# Shaping a nanobody against a Streptomyces regulator

The target is an AfsR/SARP family transcriptional regulator from an unclassified Streptomyces, or possibly one domain of it. Its binding site combines helices with neighboring loops and is rich in hydrophobic side chains.

The target's sequence: MEHEESLRFEILGPLRATLGPSELDLGFPQQRALLALLLVRAGRPVPAGEIVAVLSSEGAAPSAMNVVRRYVGSLRRLLEPGLPPRAPGRRLSRGADGYRLEAAEDEVDSAQIQGSDQAGQA

The starting binder, a 118-residue nanobody: QVQLQESGGGLVQAGGSLRLSCAASGYTRSILFMGWYRQAPGKEREFVAAILTAGRIKYADSVKGRFTISRDNAKNTVYLQMNSLKPEDTAVYYCAALVVLIELVYYWGQGTQVTVSS

This is the structural model for those sequences.
Amino acid sequence: MEHEESLRFEILGPLRATLGPSELDLGFPQQRALLALLLVRAGRPVPAGEIVAVLSSEGAAPSAMNVVRRYVGSLRRLLEPGLPPRAPGRRLSRGADGYRLEAAEDEVDSAQIQGSDQAGQA
Amino acid sequence: QVQLQESGGGLVQAGGSLRLSCAASGYTRSILFMGWYRQAPGKEREFVAAILTAGRIKYADSVKGRFTISRDNAKNTVYLQMNSLKPEDTAVYYCAALVVLIELVYYWGQGTQVTVSS
């Protein structure tokens, strides 16, 4: 309300996220892969086991869930910078069926894609 | 890992229709989504259509209303039905898959030529 929180994602080209005028540093490759998986599934939970299987395709380590929780925490801090520690995320939440990213259709690869000039995406 | 095989390109008259297919094989469980891109002579590759998991579909403005992307999950195949084709649609059409193999990787098919004559 008093803060502008226009969050936008691009996944149909290089993965990008912007909050207002600022492009977010999405971090290490596995964290970027987690974000992409959640974006593709936006609005629906992704089971934690599926996240582990995708991100750790070579044999799941016993600590794999700790790694997933760490990446989720990092993404929350990037996407929801005013969120108190350990507060449930409004964008990125955990439920009984896994982790869910809330992103509206107009926040993901929005209608600004046009062919007049290459944006360097895709 | 992942292989993409396109088919269905060809020569067609303006106003005609064509249907492209892209079959994915290999480690298809790692595919996040599949889509179509195209590259006309002298131009950069541009997005055409994609179908994300759970039925979310995106189209480039230039093809919206004329092209339809669909998926056969049992065959790991996506289709692009192209109607009301225009000479401007002439391009090499590439199937693409965004894949997670520890990190994000785009896989591309070899491309299939679509030529729309006036």

Residues are numbered sequentially along each chain, without an antibody numbering scheme. All structures and outcomes here are a model's predictions, plausible but never checked by experiment. Each step swaps one or two binder residues in the incumbent, the best design so far.

## The CDR2 and CDR3 loops

Binder L52, in CDR2, grazes target V40, while I102, in CDR3, rests on target Q30. L52→N with I102→L: keep or toss, binding-wise? Toss; predicted binding worsens. N52 meets target V40, and L102 reaches target S56 and S57, with a backbone hydrogen bond to V54. The binder shifts, however, and its F33 leaves target V40 while its K58 loses a hydrogen bond to target E105. A polar amide may suit the valine poorly, though neither swap is isolated.

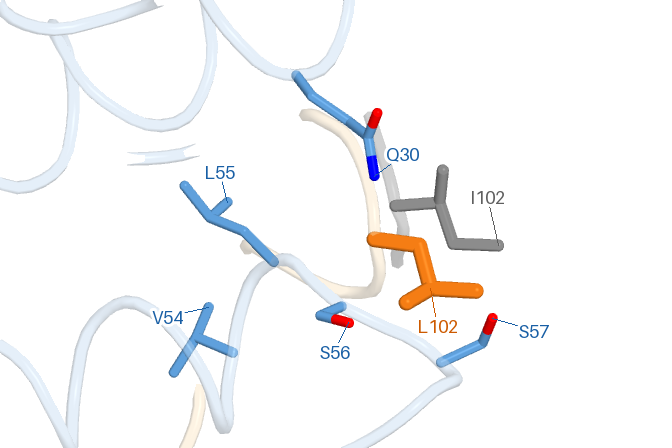
I102→L near target Q30, V54, S56 and S57, with the old side chain gray, the new one orange and target residues blue. These views use one predicted model apiece and draw its polar contacts as dashes; only those that persist from model to model count as bonds in the text.

In CDR3, V100 lies against target A33 and V54, and I102 still touches target Q30. Should V100→I with I102→G be considered a gain-of-binding variant? Yes, it is predicted to gain binding and becomes the incumbent. I100 keeps the same partners, G102 only skims the target, and binder F33 leaves target V40. Isoleucine may fill the hydrophobic patch better, or glycine may let the loop settle; the credit belongs to the pair.

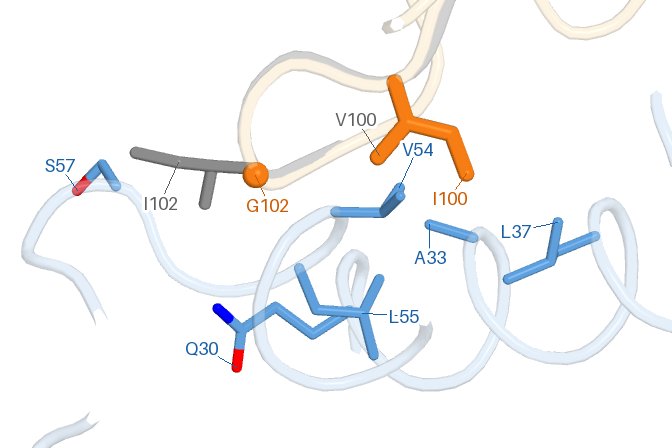
V100→I and I102→G beside target Q30, A33 and V54.

CDR2's A54 just brushes target R44, and CDR3's V105 has no lasting contact. Could A54→T with V105→Y weaken the interaction? Unlikely; it is expected to strengthen it, and both swaps carry forward. The binder repositions, with T54 against target V40 and R41 and G102 bonded backbone to backbone with target V54. Binder T53 gives up target V40, and Y106 loses a hydrogen bond to target L12. Threonine's added bulk may help, but Y105, though still without a steady partner, could act indirectly.

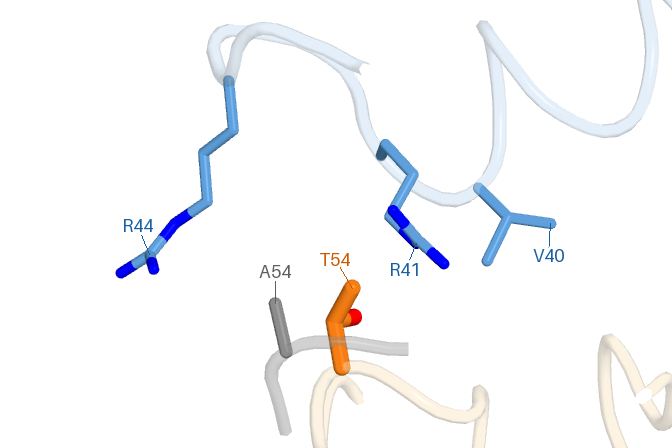
A54→T among target V40, R41 and R44.

Binder T54 now leans on target V40 and R41, while CDR3's L104 nestles among target L15, A33 and A36. Would T54→F with L104→Y tighten or loosen the grip? Loosen it greatly, the model predicts. The binder moves, and F54 trades target V40 for R44. Y104 touches target L15 and hydrogen-bonds to its backbone but loses both alanines. Either ring may be too large for its place.

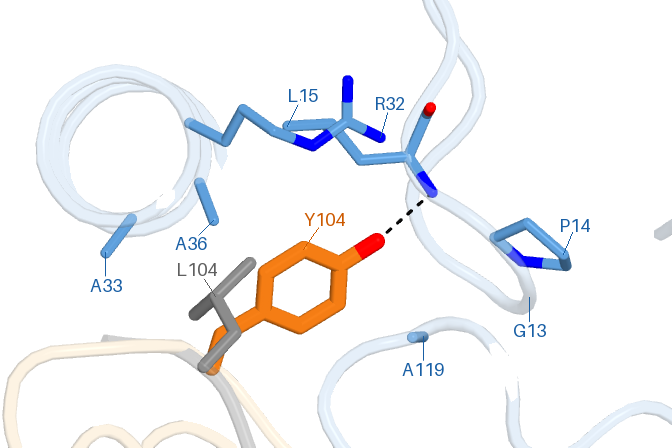
L104→Y near target L15, A33 and A36.

CDR3's E103 sits against target P29. Is the E103→T variant predicted to bind more weakly than the incumbent, or more strongly? Probably neither; the two are modelled as roughly equal, so E103 stays. T103 touches target P29 and Q30, while binder L32 leaves target L37 and T54 leaves target R41. The negative charge seems dispensable here.

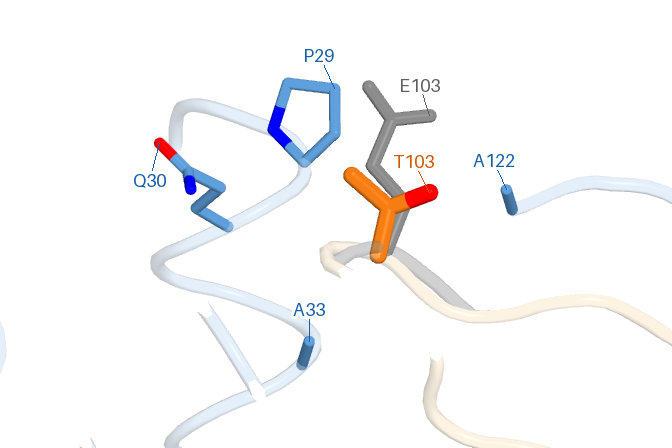
E103→T next to target P29 and Q30.

## Contacts across all three loops

CDR2's K58 lies along target L12 and hydrogen-bonds to the backbone of target E105 and V108. CDR3's L98 touches target I11. In terms of binding, is K58→N with L98→W an improvement or a regression? A large predicted regression. N58 exchanges the lysine's contacts for a hydrogen bond to target D109, and W98 spreads over target I11, G13, P14 and L15. Binder Y106 loses its bond to target G13, and T54 leaves target V40. Tryptophan may crowd this loop, or asparagine may be too short to cover target L12.

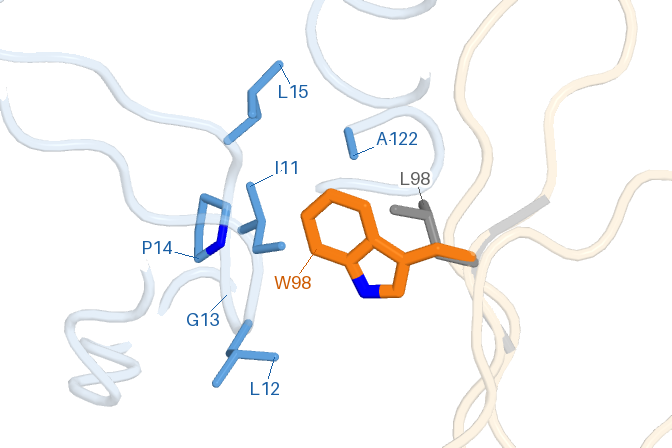
L98→W along target I11, G13, P14 and L15.

CDR1's L32 contacts target A36, L37 and V40, and G102 has its backbone bond to target V54. L32→F with G102→M: keep or toss? Toss; modelled binding worsens sharply. The binder shifts, and F32 loses target A36. M102 keeps the backbone bond and adds target S56 and S57. A rigid ring may fit the helix less well than leucine does, but this step alone cannot separate the swaps.

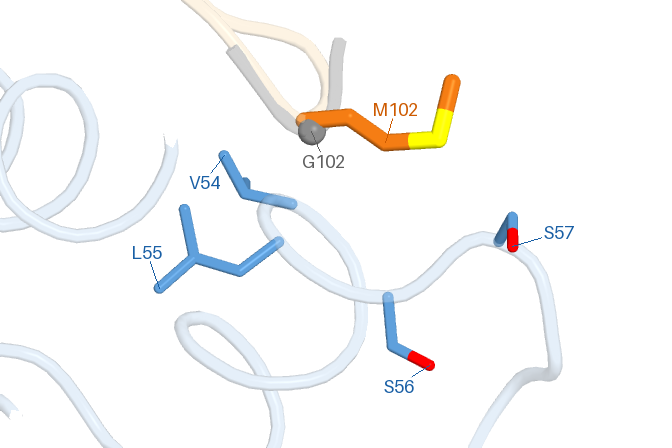
G102→M beside target V54, L55, S56 and S57.

Binder L52 now rests on target V40. Does L52→M count as a gain-of-binding variant? No, predicted binding is neutral, and leucine remains. M52 reaches target L12 as well as V40. Either hydrophobic side chain apparently serves, and the extra reach earns nothing.

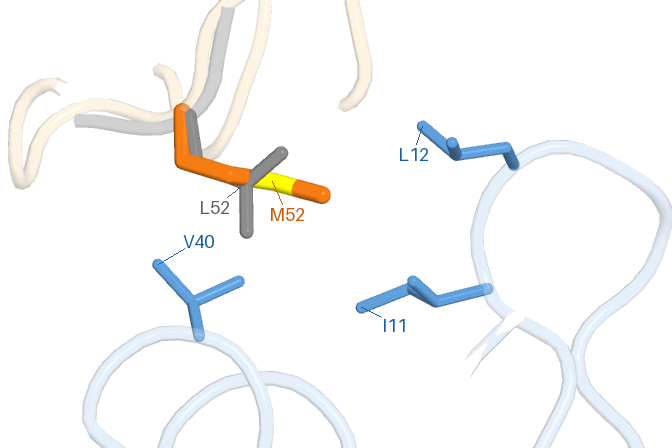
L52→M with target I11, L12 and V40.

Binder I100 covers target A33 and V54, while CDR3's Y106 hydrogen-bonds to the backbone of target I11 and G13. Could I100→S with Y106→F weaken the interaction? Yes, it is predicted to weaken it severely. The binder moves, leaving S100 in faint contact with its old partners and F106 grazing target L12 and G13. Serine offers little hydrophobic surface, and phenylalanine drops the hydroxyl without adding anything, so both may contribute.

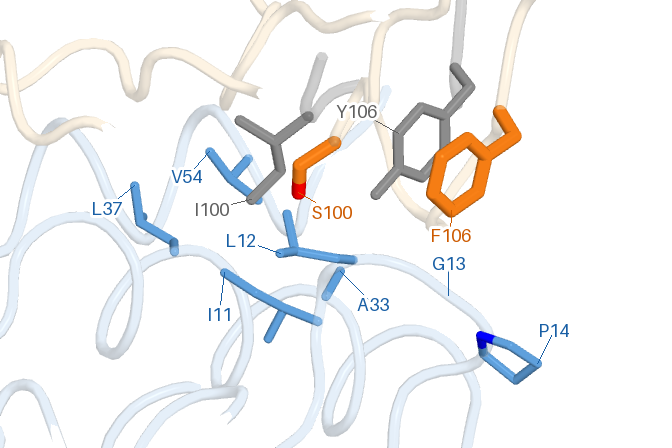
I100→S and Y106→F near target I11, L12, G13, A33 and V54.

Binder G102 holds target V54 through its backbone. Would G102→M on its own tighten or loosen the grip? Neither, according to the prediction, and glycine stays. M102 keeps that bond, which needs no particular side chain, and touches target L55, S56 and S57. The earlier sharp loss therefore points to L32→F, alone or in combination with methionine.

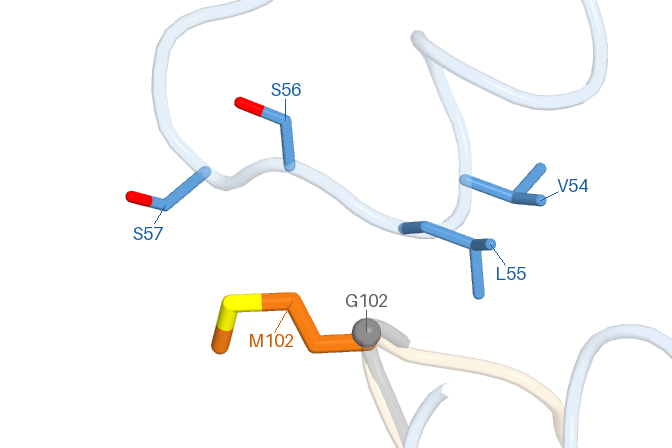
G102→M, made alone, against target V54, L55, S56 and S57.

## Around the target's I11–L15 loop

CDR2's A50 makes only slight contact with target L12. Would the A50→T variant be expected to bind more weakly or more strongly? More weakly, the model predicts. T50 does press against target L12, so the contacts alone do not explain the loss. A branched, polar side chain may be awkward so close to that leucine.

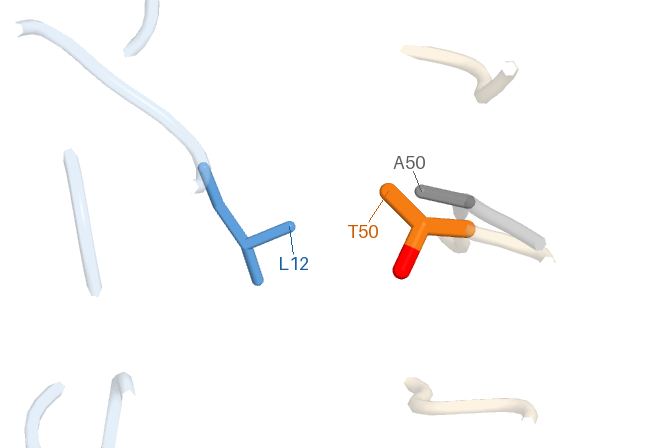
A50→T facing target L12.

Binder L104 sits among target L15, A33 and A36, and Y106 bonds to the backbone of target I11 and G13. Is L104→M with Y106→V an improvement or a regression in binding? A regression, as modelled. M104 retains the leucine's partners, but V106 abandons the loop for target Q118, and binder T54 leaves target V40. Losing the ring at 106 is the likelier cause, though it is not tested alone.

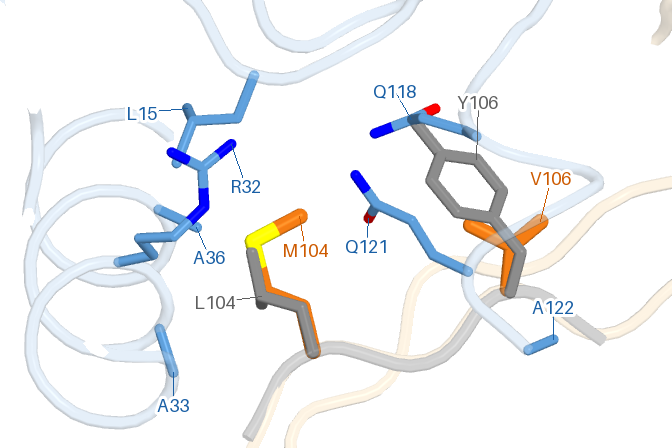
L104→M and Y106→V with target L15, A33, A36 and Q118.

CDR1's F33 lies on target I11 and L12, and G102 bonds to the backbone of target V54. F33→V with G102→I: keep or toss? Toss; binding is expected to worsen. V33 holds only target L12, which binder K58 no longer touches. I102 keeps the backbone bond and adds target Q30, L55 and S57, and binder R56 gains a salt bridge to target E105. Since 102 tolerates methionine, the smaller side chain at 33 is the stronger suspect.

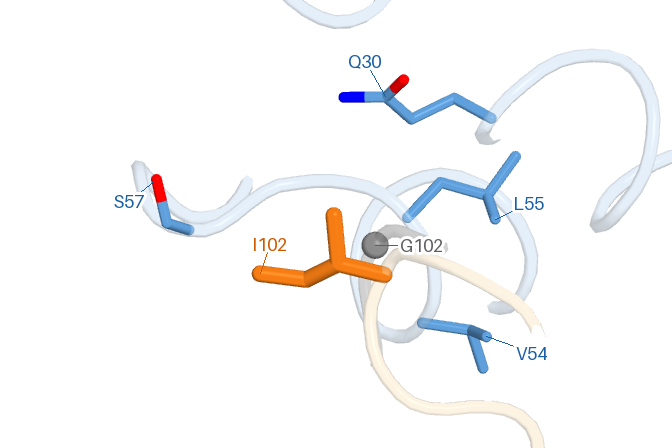
G102→I near target Q30, V54, L55 and S57.

With binder F33 still on target I11 and L12, should F33→Y be considered a gain-of-binding variant? No, computed binding is about the same, so F33 is retained. Y33 keeps both partners and hydrogen-bonds to the backbone of target I11, while binder Y106 gains a bond to that of target L15. The ring seems to do the work, and the added bonds bring no net benefit.

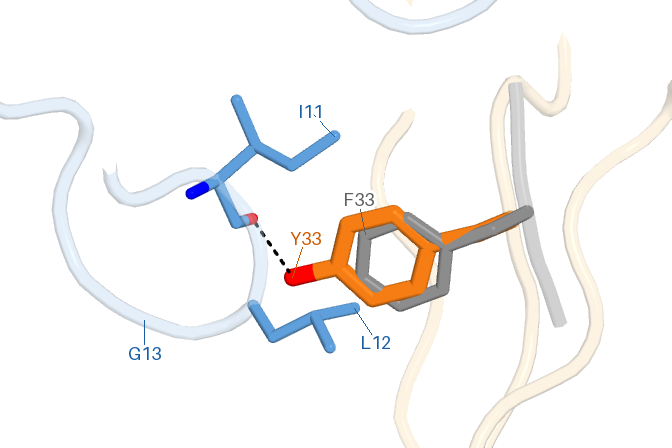
F33→Y over target I11, L12 and G13.

Binder Y106 offers hydrogen bonds to the backbone of target I11 and G13. Could Y106→W weaken the interaction? Unlikely; it is predicted to strengthen it, giving a new incumbent. W106 gives up those bonds and lies against target L12 and G13. Glycine has no side chain and leaves the backbone exposed, so a broad, flat indole may cover this spot better than a single ring or a valine can.

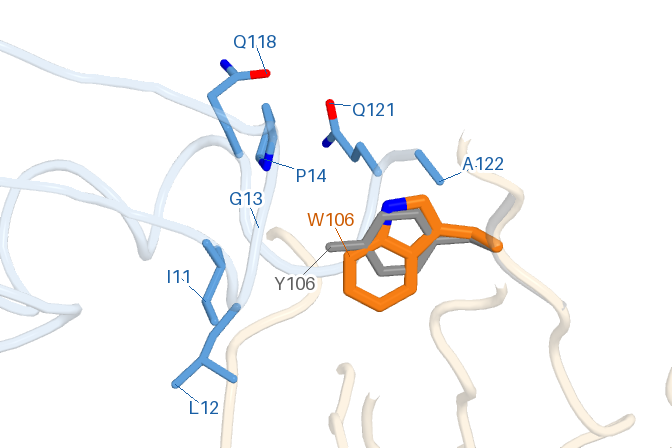
Y106→W at target I11, L12, G13 and P14.

Binder F33 covers target I11 and L12, while L98 now only grazes target I11. Would F33→G with L98→I tighten or loosen the grip? Loosen it considerably, by prediction. I98 settles on target I11, but G33 has no lasting contact, and framework Y37 stops packing against target L12. Removing the ring probably leaves a hollow, echoing the result with valine, although both were paired swaps.

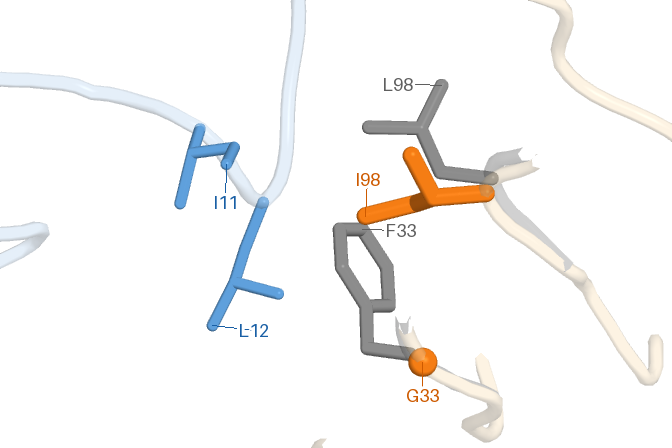
F33→G and L98→I beside target I11 and L12.

## The CDR3 tip and the base of CDR2

Binder I100 rests on target A33 and V54, and G102 bonds to the latter's backbone. Is the variant with I100→N and G102→L predicted to bind more weakly or more strongly? Much more weakly, as computed. N100 keeps both partners and hydrogen-bonds to the backbone of target A33. L102 touches target L55, S56 and S57 but loses the backbone bond. As with serine, a polar residue at 100 may suit this hydrophobic patch badly, and the lost bond could add to the cost.

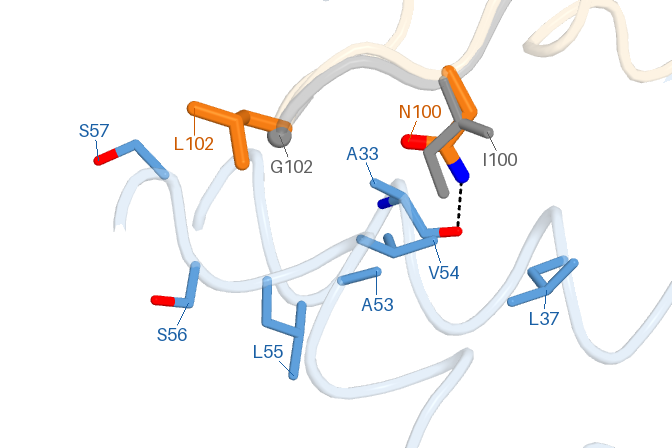
I100→N and G102→L near target A33, V54, L55, S56 and S57.

Binder K58 lies along target L12, forms a salt bridge with target E105 and hydrogen-bonds to the backbone of target V108. G102 has its usual bond to target V54. Is K58→F with G102→T an improvement or a regression? Neither; predicted binding is on par, and the incumbent stands. The binder shifts, with F58 against target L12, D109, Q112 and Q114. T102 keeps the backbone bond and touches target Q30 and L55. Packing may make up for the lysine's polar contacts, since phenylalanine, unlike asparagine, still covers target L12.

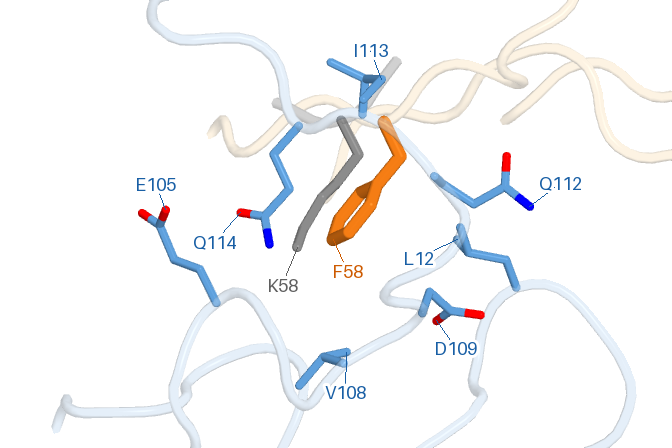
K58→F among target L12, E105, V108, D109, Q112 and Q114.

## What this target wants

The best design overall carries A54→T, V100→I, I102→G, V105→Y and Y106→W. It is predicted to bind far better than the starting nanobody, and its interface is modelled with confidence.

Its sequence: QVQLQESGGGLVQAGGSLRLSCAASGYTRSILFMGWYRQAPGKEREFVAAILTTGRIKYADSVKGRFTISRDNAKNTVYLQMNSLKPEDTAVYYCAALVILGELYWYWGQGTQVTVSS

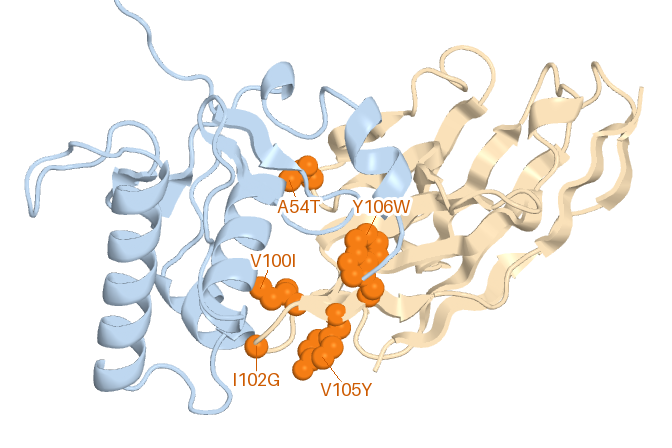
The final complex, with the target pale blue, the binder pale orange and side chains that differ from the start shown as orange spheres.

The predictions favor surrounding target L12 with binder F33, Y37, F47, K58 and W106. Position 33 does best with an aromatic ring, 106 with tryptophan, and 50 with alanine rather than threonine. Binder K58 and R56 pair with target E105, though phenylalanine at 58 appears workable.

On the target's helices, the predictions favor aliphatic side chains: binder L32 on target A36, L37 and V40, leucine or methionine at 52 on target V40, I100 on target A33 and V54, and L104 on target A33 and A36. Binder T54 ends up against target R44. Position 102 accepts several side chains while its backbone bonds to target V54, and 103 takes glutamate or threonine.

The swaps to be wary of, inferred mostly from paired steps, are polar residues at 52 or 100, small ones at 33 or 106, asparagine at 58, and rings at 32, 54, 98 or 104. Above all, the predictions favor well-fitted hydrophobic surface, and an extra contact or hydrogen bond alone promises no gain.